Mutating a minibinder against a bacterial archease

The target was a bacterial archease, from a protein family associated with RNA ligation. The site was a largely hydrophobic stretch of helix, flanked by charged side chains and bordered by loops and strands.

Target sequence: MRYRYIDHTSDLGVEIYGQNLEALFANSLFAIFDNILDLNTVAIKETRKIELSGSTTEDLLMDWLRELVFIFATQFFIAKQVDQIVIKDNKLSAQISGERFDAARHKIKIEIKTPTYYMFKIDQTDKGYQATVVFDV

Starting minibinder, 64 residues: MSSAESLRRLYEKFKRSKNFPEEFSEFRKLVDSQEYKSDEEKEMVIKFLEDQMKSEYEKRFLKR

Structure prediction before any mutation:
Amino acid sequence: MRYRYIDHTSDLGVEIYGQNLEALFANSLFAIFDNILDLNTVAIKETRKIELSGSTTEDLLMDWLRELVFIFATQFFIAKQVDQIVIKDNKLSAQISGERFDAARHKIKIEIKTPTYYMFKIDQTDKGYQATVVFDV
Amino acid sequence: MSSAESLRRLYEKFKRSKNFPEEFSEFRKLVDSQEYKSDEEKEMVIKFLEDQMKSEYEKRFLKR
């Protein structure tokens, strides 16, 4: 299971899982775009590189989520998958792939405005990592 | 430098700036200079940036 919904009033709340931090971040990308549209309609045509650094792992995850929303909102890039991701010393280097939104082929299900710090956390579990994120929609 | 990289750099510059109206004019000019499929797409990008900047400005500058 990559993510599940959590009960929340008017926003989108998710709990995201990963066996390690890289899997957690990759599954968080999936959680965003799986909610925006039907990923079965998305082809792999383009790539993007993302490089980030943060003070903590939680700050790094927040900046990762913000960057994904930013490139969708400003470039219309739909990220379908993470090709490579390395997280070390609170630095992230990733390549993601997908395609530009095309209104003839893609239908927006939910508009995500921003991830929020409300209930935002990363926990270690016996199965790896778990993150709670609430998005303003 | 890609369009997204330019917008992101300008957004980071805004987060450190005290001159909100001037920084926003730069965003609009940058978006207007880019190839979008329609005026509707341009306005969606501009609205997103406006909302992000307003939220940041209120957090940093405006108090209640």

The binder initially laid its first and third helices across the target's Phe70, Thr74 and Phe76, with salt bridges to Glu67 and Arg100. All structures and binding changes described here were computed, and none was observed experimentally. Each mutant was made from the best design so far, the baseline, and compared with it.

1. With binder leucine 7 changed to glycine and phenylalanine 48 to methionine, predicted engagement with the target faded. Leu7 had only grazed the target's Phe70 and Thr74, whereas Phe48 had rested against Val69, Phe70, Ala73 and Thr74. The mutant could not be placed reliably. Glycine may have loosened the first helix, or methionine may have fitted less well than the ring, but the two effects could not be separated.

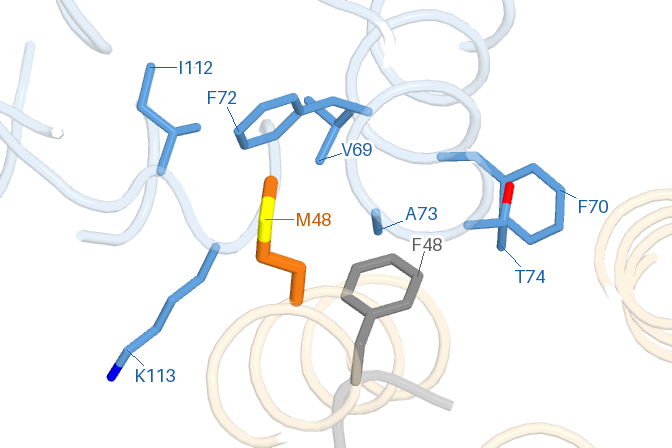
Phenylalanine 48 to methionine near the target's Val69, Phe70, Ala73 and Thr74, with the old side chain gray, the new one orange and target residues blue. These views use one predicted model apiece and draw its polar contacts as dashes; the discussion ignores those that don't recur across predictions.

2. Changing binder tyrosine 11 to phenylalanine gave tighter predicted binding than the baseline. Both rings packed against the target's Phe70 from the first helix, so the contacts alone did not explain the gain. Plausibly this hydrophobic spot was better served without a hydroxyl, which is costly to shield from water unless it finds a partner. This mutant became the baseline.

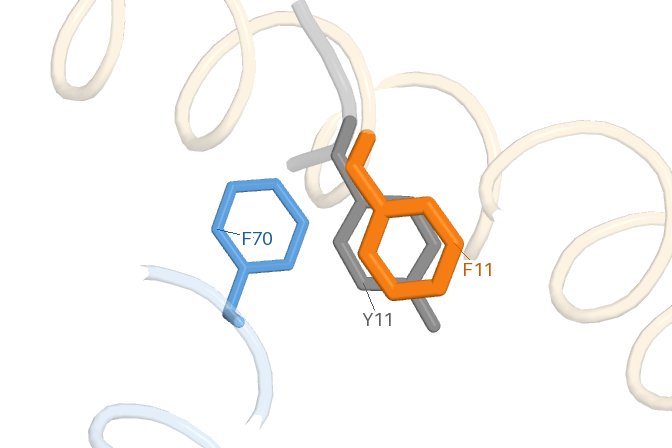
Tyrosine 11 to phenylalanine beside the target's Phe70.

3. Against that baseline, lysine 47 to arginine with serine 55 to glutamine was predicted to make a poorer binder. Both positions lay on the third helix, and neither had held a steady contact. Arg47 still found none, and Gln55 just brushed the target's Thr114. The longer side chains gained little here, although that did not account for the decline.

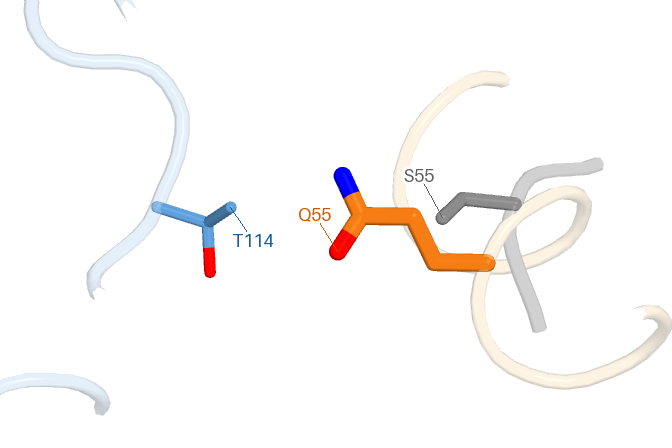
Serine 55 to glutamine near the target's Thr114.

4. The mutant combining leucine 7 to phenylalanine, arginine 8 to phenylalanine and lysine 37 to glycine was expected to bind far less tightly. Binder Leu7 had packed against the target's Phe70 and Thr74. Arg8 had both leaned on Phe70 and formed a salt bridge with Glu67, while Lys37, in a loop, had lain against the target's Arg100. No dependable pose emerged. Losing the salt bridge was one plausible cause, since phenylalanine could offer packing but no charge.

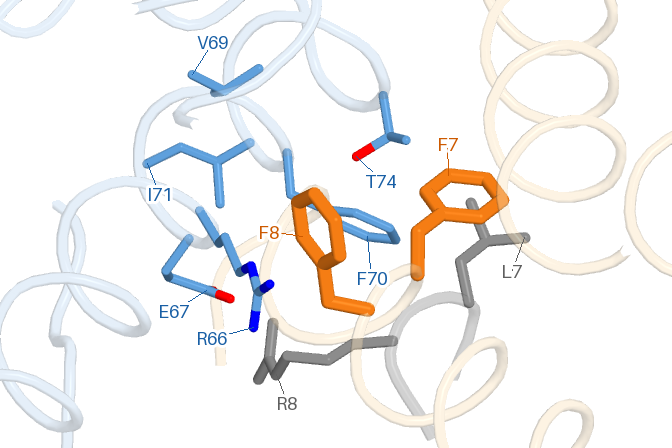
Arginine 8 and leucine 7, each to phenylalanine, overlaid on the earlier pose near the target's Glu67, Phe70 and Thr74.

5. Modelled engagement intensified with glutamate 40 to glutamine, valine 45 to threonine and lysine 47 to arginine, all on the third helix. Binder Val45 had packed against the target's Thr74 and Phe76. Threonine, similar in shape but bearing a hydroxyl, kept the Thr74 contact and hydrogen-bonded to the backbone of Ala73. Arg47 now formed a salt bridge with Glu111, and Gln40 lightly touched Phe101 and Ala103, where neither predecessor had held a contact.

Elsewhere, binder Met44 reached Glu111, Tyr36 let go of Thr74 and Phe76, and Phe48 left Thr74. The new polar pairings may have outweighed these losses, though no single mutation could take the credit. All three were carried forward.

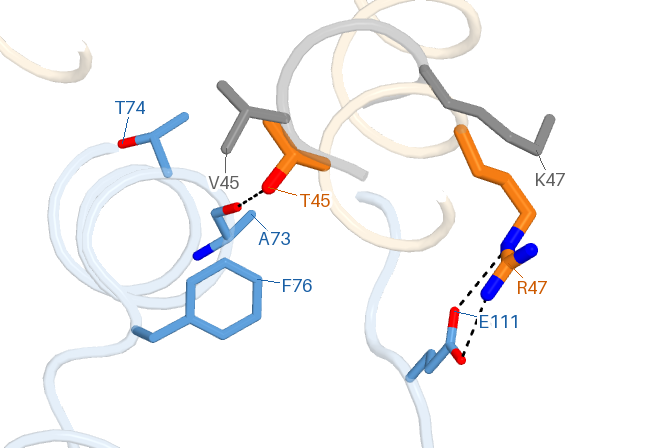
Valine 45 to threonine and lysine 47 to arginine, with the target's Ala73, Thr74, Phe76 and Glu111.

6. Arginine 8 to tryptophan, phenylalanine 11 to leucine and threonine 45 to asparagine together gave much weaker predicted binding. The mutations removed the charge that paired with the target's Glu67, the ring that lay on Phe70 and the side chain that bonded to the Ala73 backbone. With the mutant's position uncertain, I could not tell whether asparagine replaced that bond or which loss mattered most.

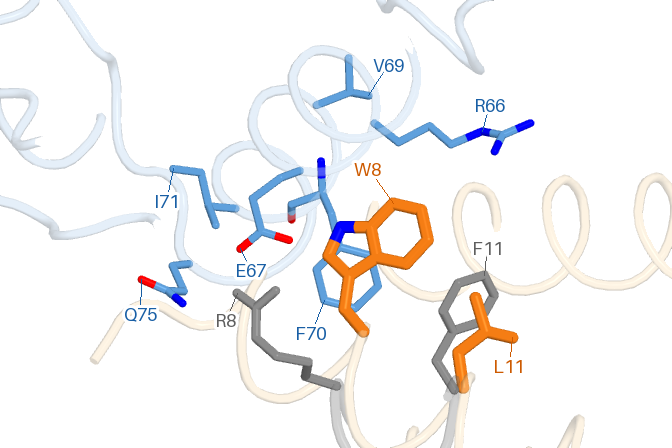
Arginine 8 to tryptophan and phenylalanine 11 to leucine, superposed on the earlier pose by the target's Glu67 and Phe70.

7. On its own, lysine 59 to histidine was predicted to leave a far poorer binder. Lys59, near the end of the third helix, had made no lasting contact with the target, yet the mutant had no well-defined pose. The contacts offered no explanation.

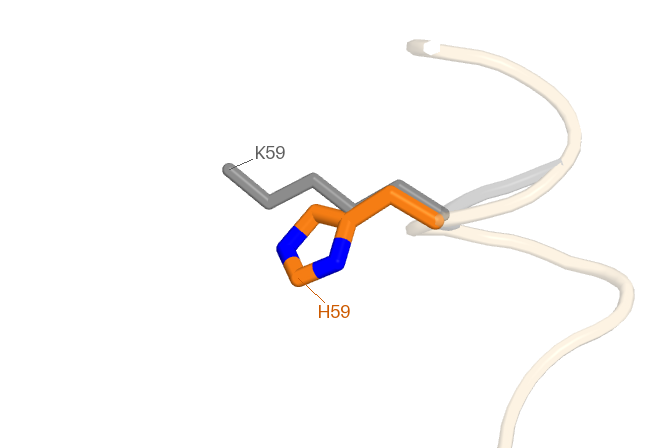
Lysine 59 to histidine, laid onto the earlier pose, with no target residue close enough to draw.

8. The mutant with alanine 4 changed to leucine and leucine 7 to phenylalanine was expected to bind less tightly than the baseline. Both larger side chains touched more of the target: Leu4 added Phe70 and Ile71 to alanine's Gln75 contact, and Phe7 packed on Phe70 and Thr74 where leucine had only skimmed Phe70. Binder Ser3, Tyr36 and Glu41 gained contacts too. However, binder Phe11 and Leu49 both came off Phe70, suggesting that extra bulk at the start of the first helix displaced more useful packing.

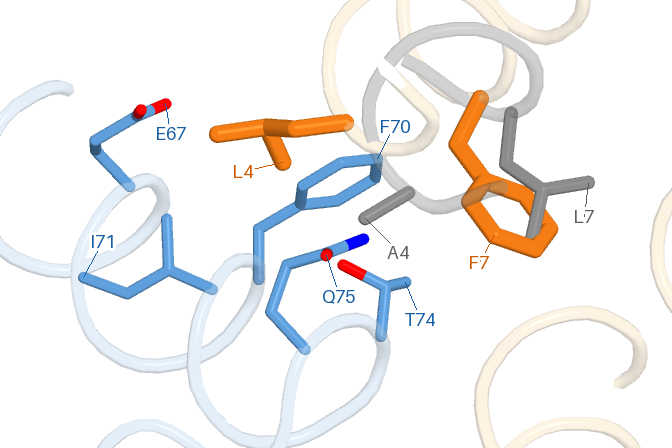
Alanine 4 to leucine and leucine 7 to phenylalanine, near the target's Phe70, Ile71, Thr74 and Gln75.

9. Predicted engagement fell sharply with phenylalanine 11 to tyrosine, methionine 44 to proline and arginine 47 to tyrosine. Binder Met44 had packed against the target's Phe76 and Glu111, and Arg47 had paired with Glu111. The mutant gave up that charge pairing, restored the less favored hydroxyl at position 11 and put proline within the third helix, where it would probably disrupt backbone hydrogen bonding. No trustworthy pose remained to distinguish these effects.

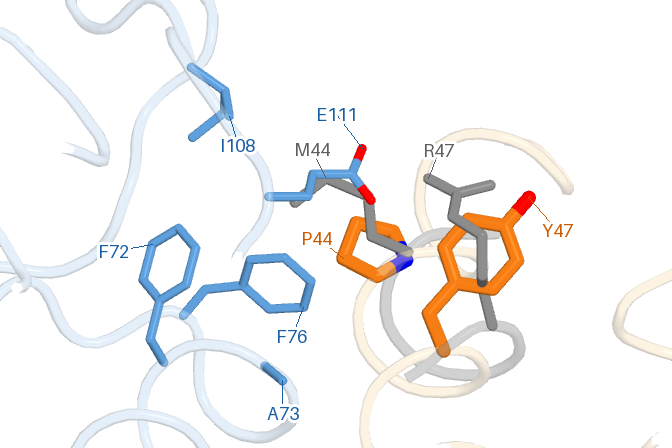
Methionine 44 to proline and arginine 47 to tyrosine, set on the earlier pose beside the target's Ala73, Phe76 and Glu111.

10. Threonine 45 to glycine with aspartate 51 to leucine gave far weaker computed binding. Binder Thr45 had bonded to the target's Ala73 backbone and packed on Thr74, while Asp51 had rested against Lys113. The mutant's placement was unresolved. Glycine had no hydroxyl to offer and tends to destabilize helices, and leucine may have been a worse neighbor for a lysine than aspartate was.

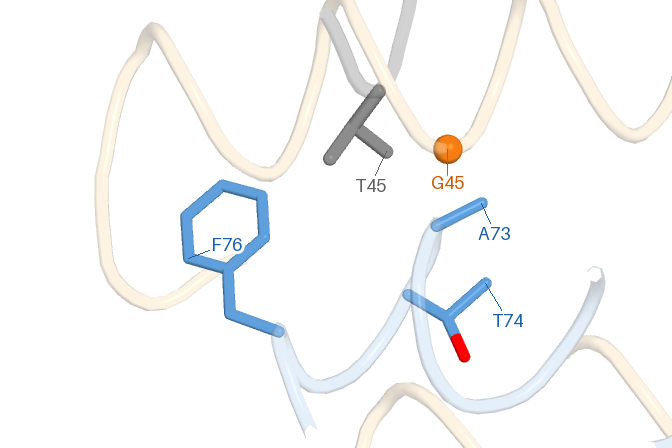
Threonine 45 to glycine by the target's Ala73, Thr74 and Phe76.

11. Relative to the baseline, leucine 7 to phenylalanine, arginine 8 to threonine and arginine 47 to glutamine were predicted to make a much poorer binder. Binder Leu7 had been only lightly engaged, but the arginines had paired with the target's Glu67 and Glu111. Neutral replacements could preserve neither salt bridge, which may be why the mutant found no convincing pose, though the bulkier Phe7 could have contributed.

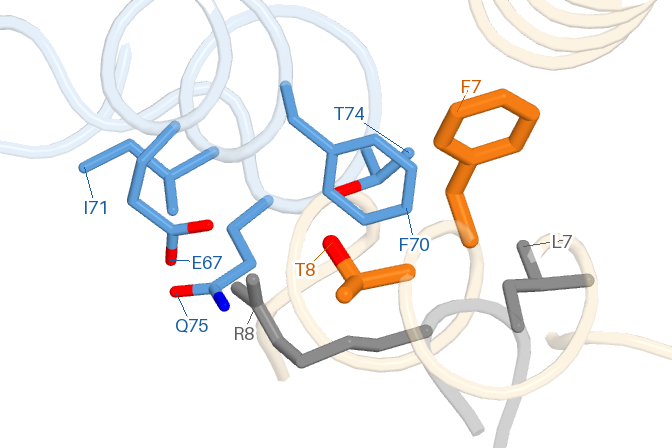
Arginine 8 to threonine and leucine 7 to phenylalanine, overlaid on the earlier pose near the target's Glu67, Phe70 and Thr74.

12. The mutant carrying serine 55 to glutamine, glutamate 58 to tyrosine and lysine 59 to histidine was expected to bind far more tightly. None of the original residues had steadily touched the target. Now Gln55 packed against the target's Thr114 and Thr116, and His59 against Tyr117, while Tyr58 remained free. Binder Phe48 traded Val69 and Phe70 for Phe72, Glu111 and Ile112, and Thr45 lost its packing on Thr74.

The third helix seemed to have settled toward the target's strand residues, extending the interface. Gln55 had been part of a losing pair and His59 had fared badly alone, so the benefit apparently depended on context. This combination became the baseline.

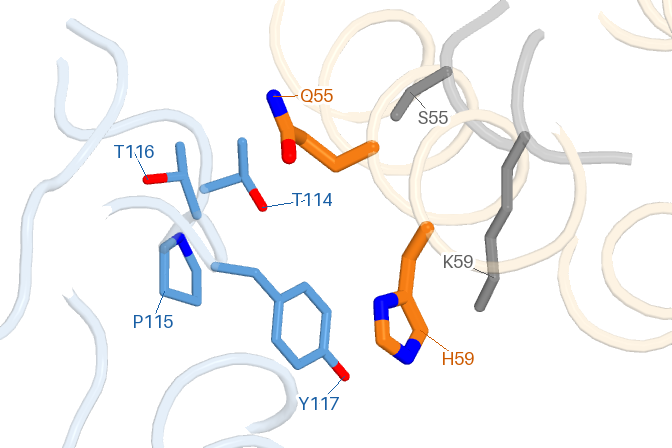
Serine 55 to glutamine and lysine 59 to histidine along the target's Thr114, Pro115, Thr116 and Tyr117.

13. Modelled engagement dropped steeply with leucine 7 to phenylalanine, glutamine 40 to arginine and glutamine 52 to aspartate. Binder Leu7 had lain on the target's Thr74, and Gln40 had grazed Phe101 and Ala103. Gln52 had packed on Val69 and Thr114 and hydrogen-bonded to the Lys113 backbone. The shorter aspartate, which cannot normally donate a hydrogen bond, may have been unable to substitute, but with no reliable pose and two other mutations this remained a guess.

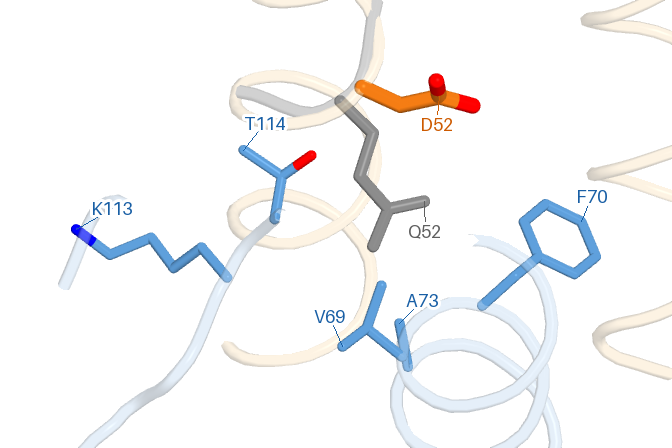
Glutamine 52 to aspartate, superposed on the earlier pose among the target's Val69, Lys113 and Thr114.

14. Phenylalanine 11 to leucine, glutamate 41 to arginine and phenylalanine 48 to alanine gave much weaker predicted binding. Binder Glu41 had packed on the target's Phe76 and formed a salt bridge with Arg100, so arginine risked turning attraction into repulsion. The other mutations shrank the side chains that had met Phe70 and the patch of Phe72, Ala73 and Glu111 to Lys113. The mutant could not be positioned with confidence, and any of the three might have been responsible.

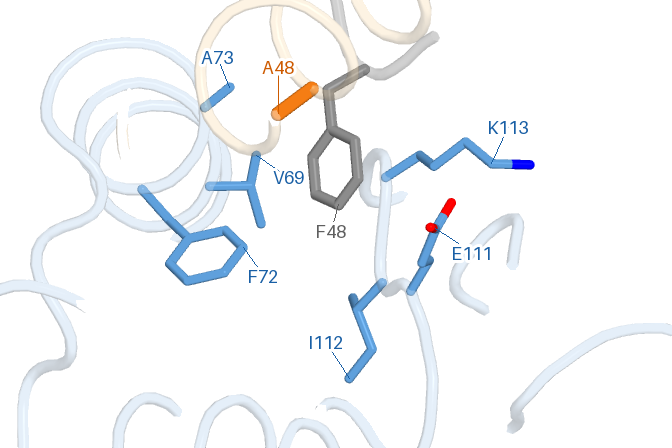
Phenylalanine 48 to alanine, laid onto the earlier pose by the target's Phe72, Ala73, Ile112 and Lys113.

15. Threonine 45 to serine with glutamate 56 to glutamine was predicted to leave a poorer binder than the baseline. Ser45 kept the hydrogen bond to the target's Ala73 backbone, whereas Gln56 merely packed against Arg66, where glutamate had formed a salt bridge. Binder Tyr36 and Glu41 gained packing on Phe76 and Phe101, respectively, and Ala4 left Thr74. The lost charge pairing seemed the likelier cause, although threonine's methyl group may also have mattered.

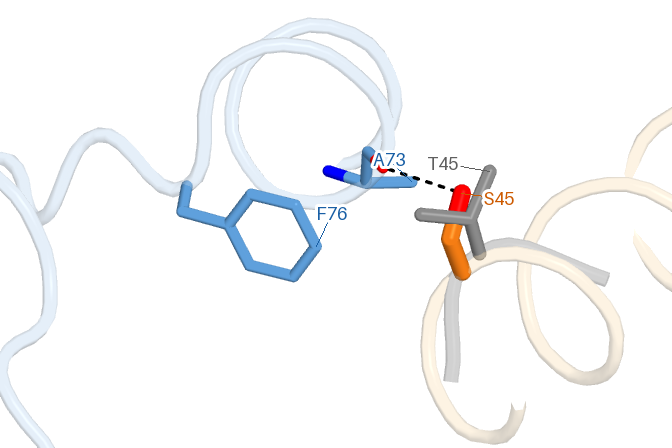
Threonine 45 to serine near the target's Ala73 and Phe76.

16. The lysine 37 to glutamate mutant was expected to bind far less tightly. This binder loop residue had sat close to the target's Arg100, with like charges facing, so an acid might have seemed a natural partner. Instead the pose became uncertain, for reasons the contacts did not reveal. Perhaps lysine supported the loop, or a new acid interfered with binder Glu41, which already paired with Arg100.

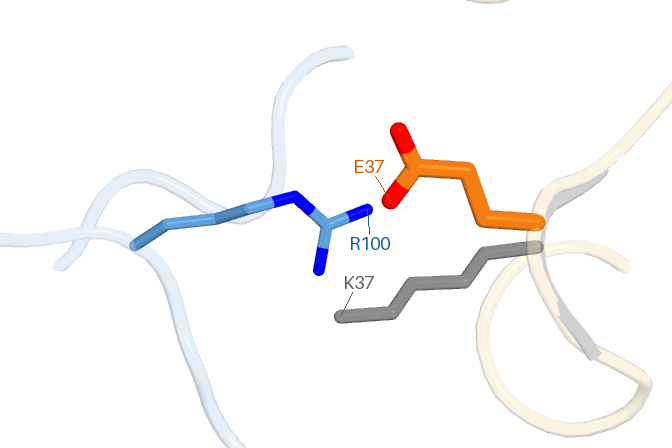
Lysine 37 to glutamate, overlaid on the earlier pose next to the target's Arg100.

17. Predicted engagement strengthened with methionine 44 to isoleucine and phenylalanine 48 to threonine. Ile44 kept methionine's contact with the target's Phe76 and added Ala73. Thr48 retained Ala73 and Lys113 but gave up Phe72, Glu111 and Ile112. Binder Gln52 moved its hydrogen bond from the Lys113 backbone to that of Arg66 and left Val69, while Gln55 left Thr114. A large ring at position 48 was evidently dispensable in this setting, and the two branched side chains may have seated the helix more snugly over Ala73. Both were kept.

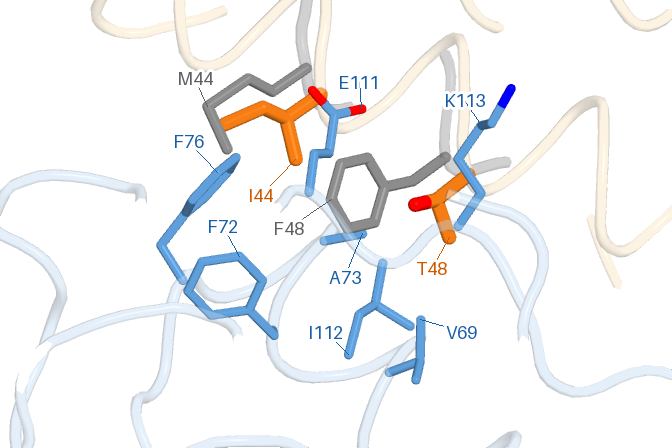
Phenylalanine 48 to threonine and methionine 44 to isoleucine, with the target's Ala73, Phe76, Glu111 and Lys113.

That last mutant was the best overall, with a confidently modelled interface and far better predicted binding than the starting design. Its mutations had left Phe11, Gln40, Ile44, Thr45, Arg47, Thr48, Gln55, Tyr58 and His59 in the binder.

Final sequence: MSSAESLRRLFEKFKRSKNFPEEFSEFRKLVDSQEYKSDQEKEITIRTLEDQMKQEYYHRFLKR

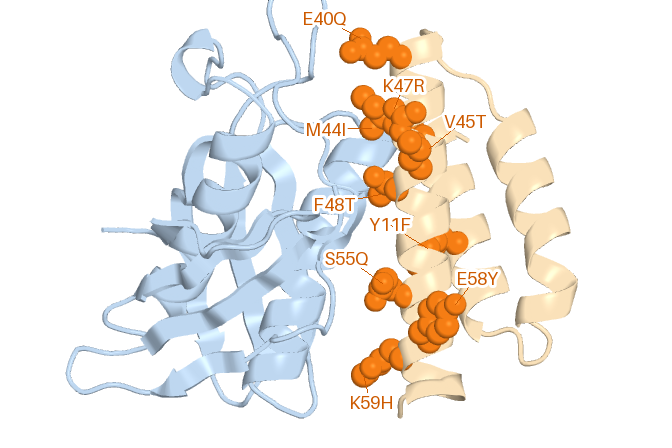
The final complex, with the target pale blue, the binder pale orange and side chains that differ from the start shown as orange spheres.

The predictions favored hydrophobic cover for the target's helix. Binder Phe11, preferred over tyrosine, joined Leu49 on the target's Phe70, while Ala4 and Leu7 met Thr74. Compact, branched Ile44 and Thr48 sat over Ala73, whose backbone took a hydrogen bond from Thr45. Around this center, the favored designs matched charges: binder Arg8 with the target's Glu67, Glu41 with Arg100, Arg47 with Glu111 and Glu56 with Arg66. Farther along, binder Asp51 and Gln52 lay against Thr114, with Gln52 also bonding to the target's backbone, and Gln55 and His59, introduced together with Tyr58, reached Thr116 and Tyr117.

The predictions disfavored mutants that added bulk at binder positions 4 and 7, put glycine or proline in the contacting helices, or removed those salt bridges, though all of this evidence came from combined mutations. Single mutations argued against glutamate at position 37, despite the nearby target arginine, and against histidine at 59 without its accompanying changes.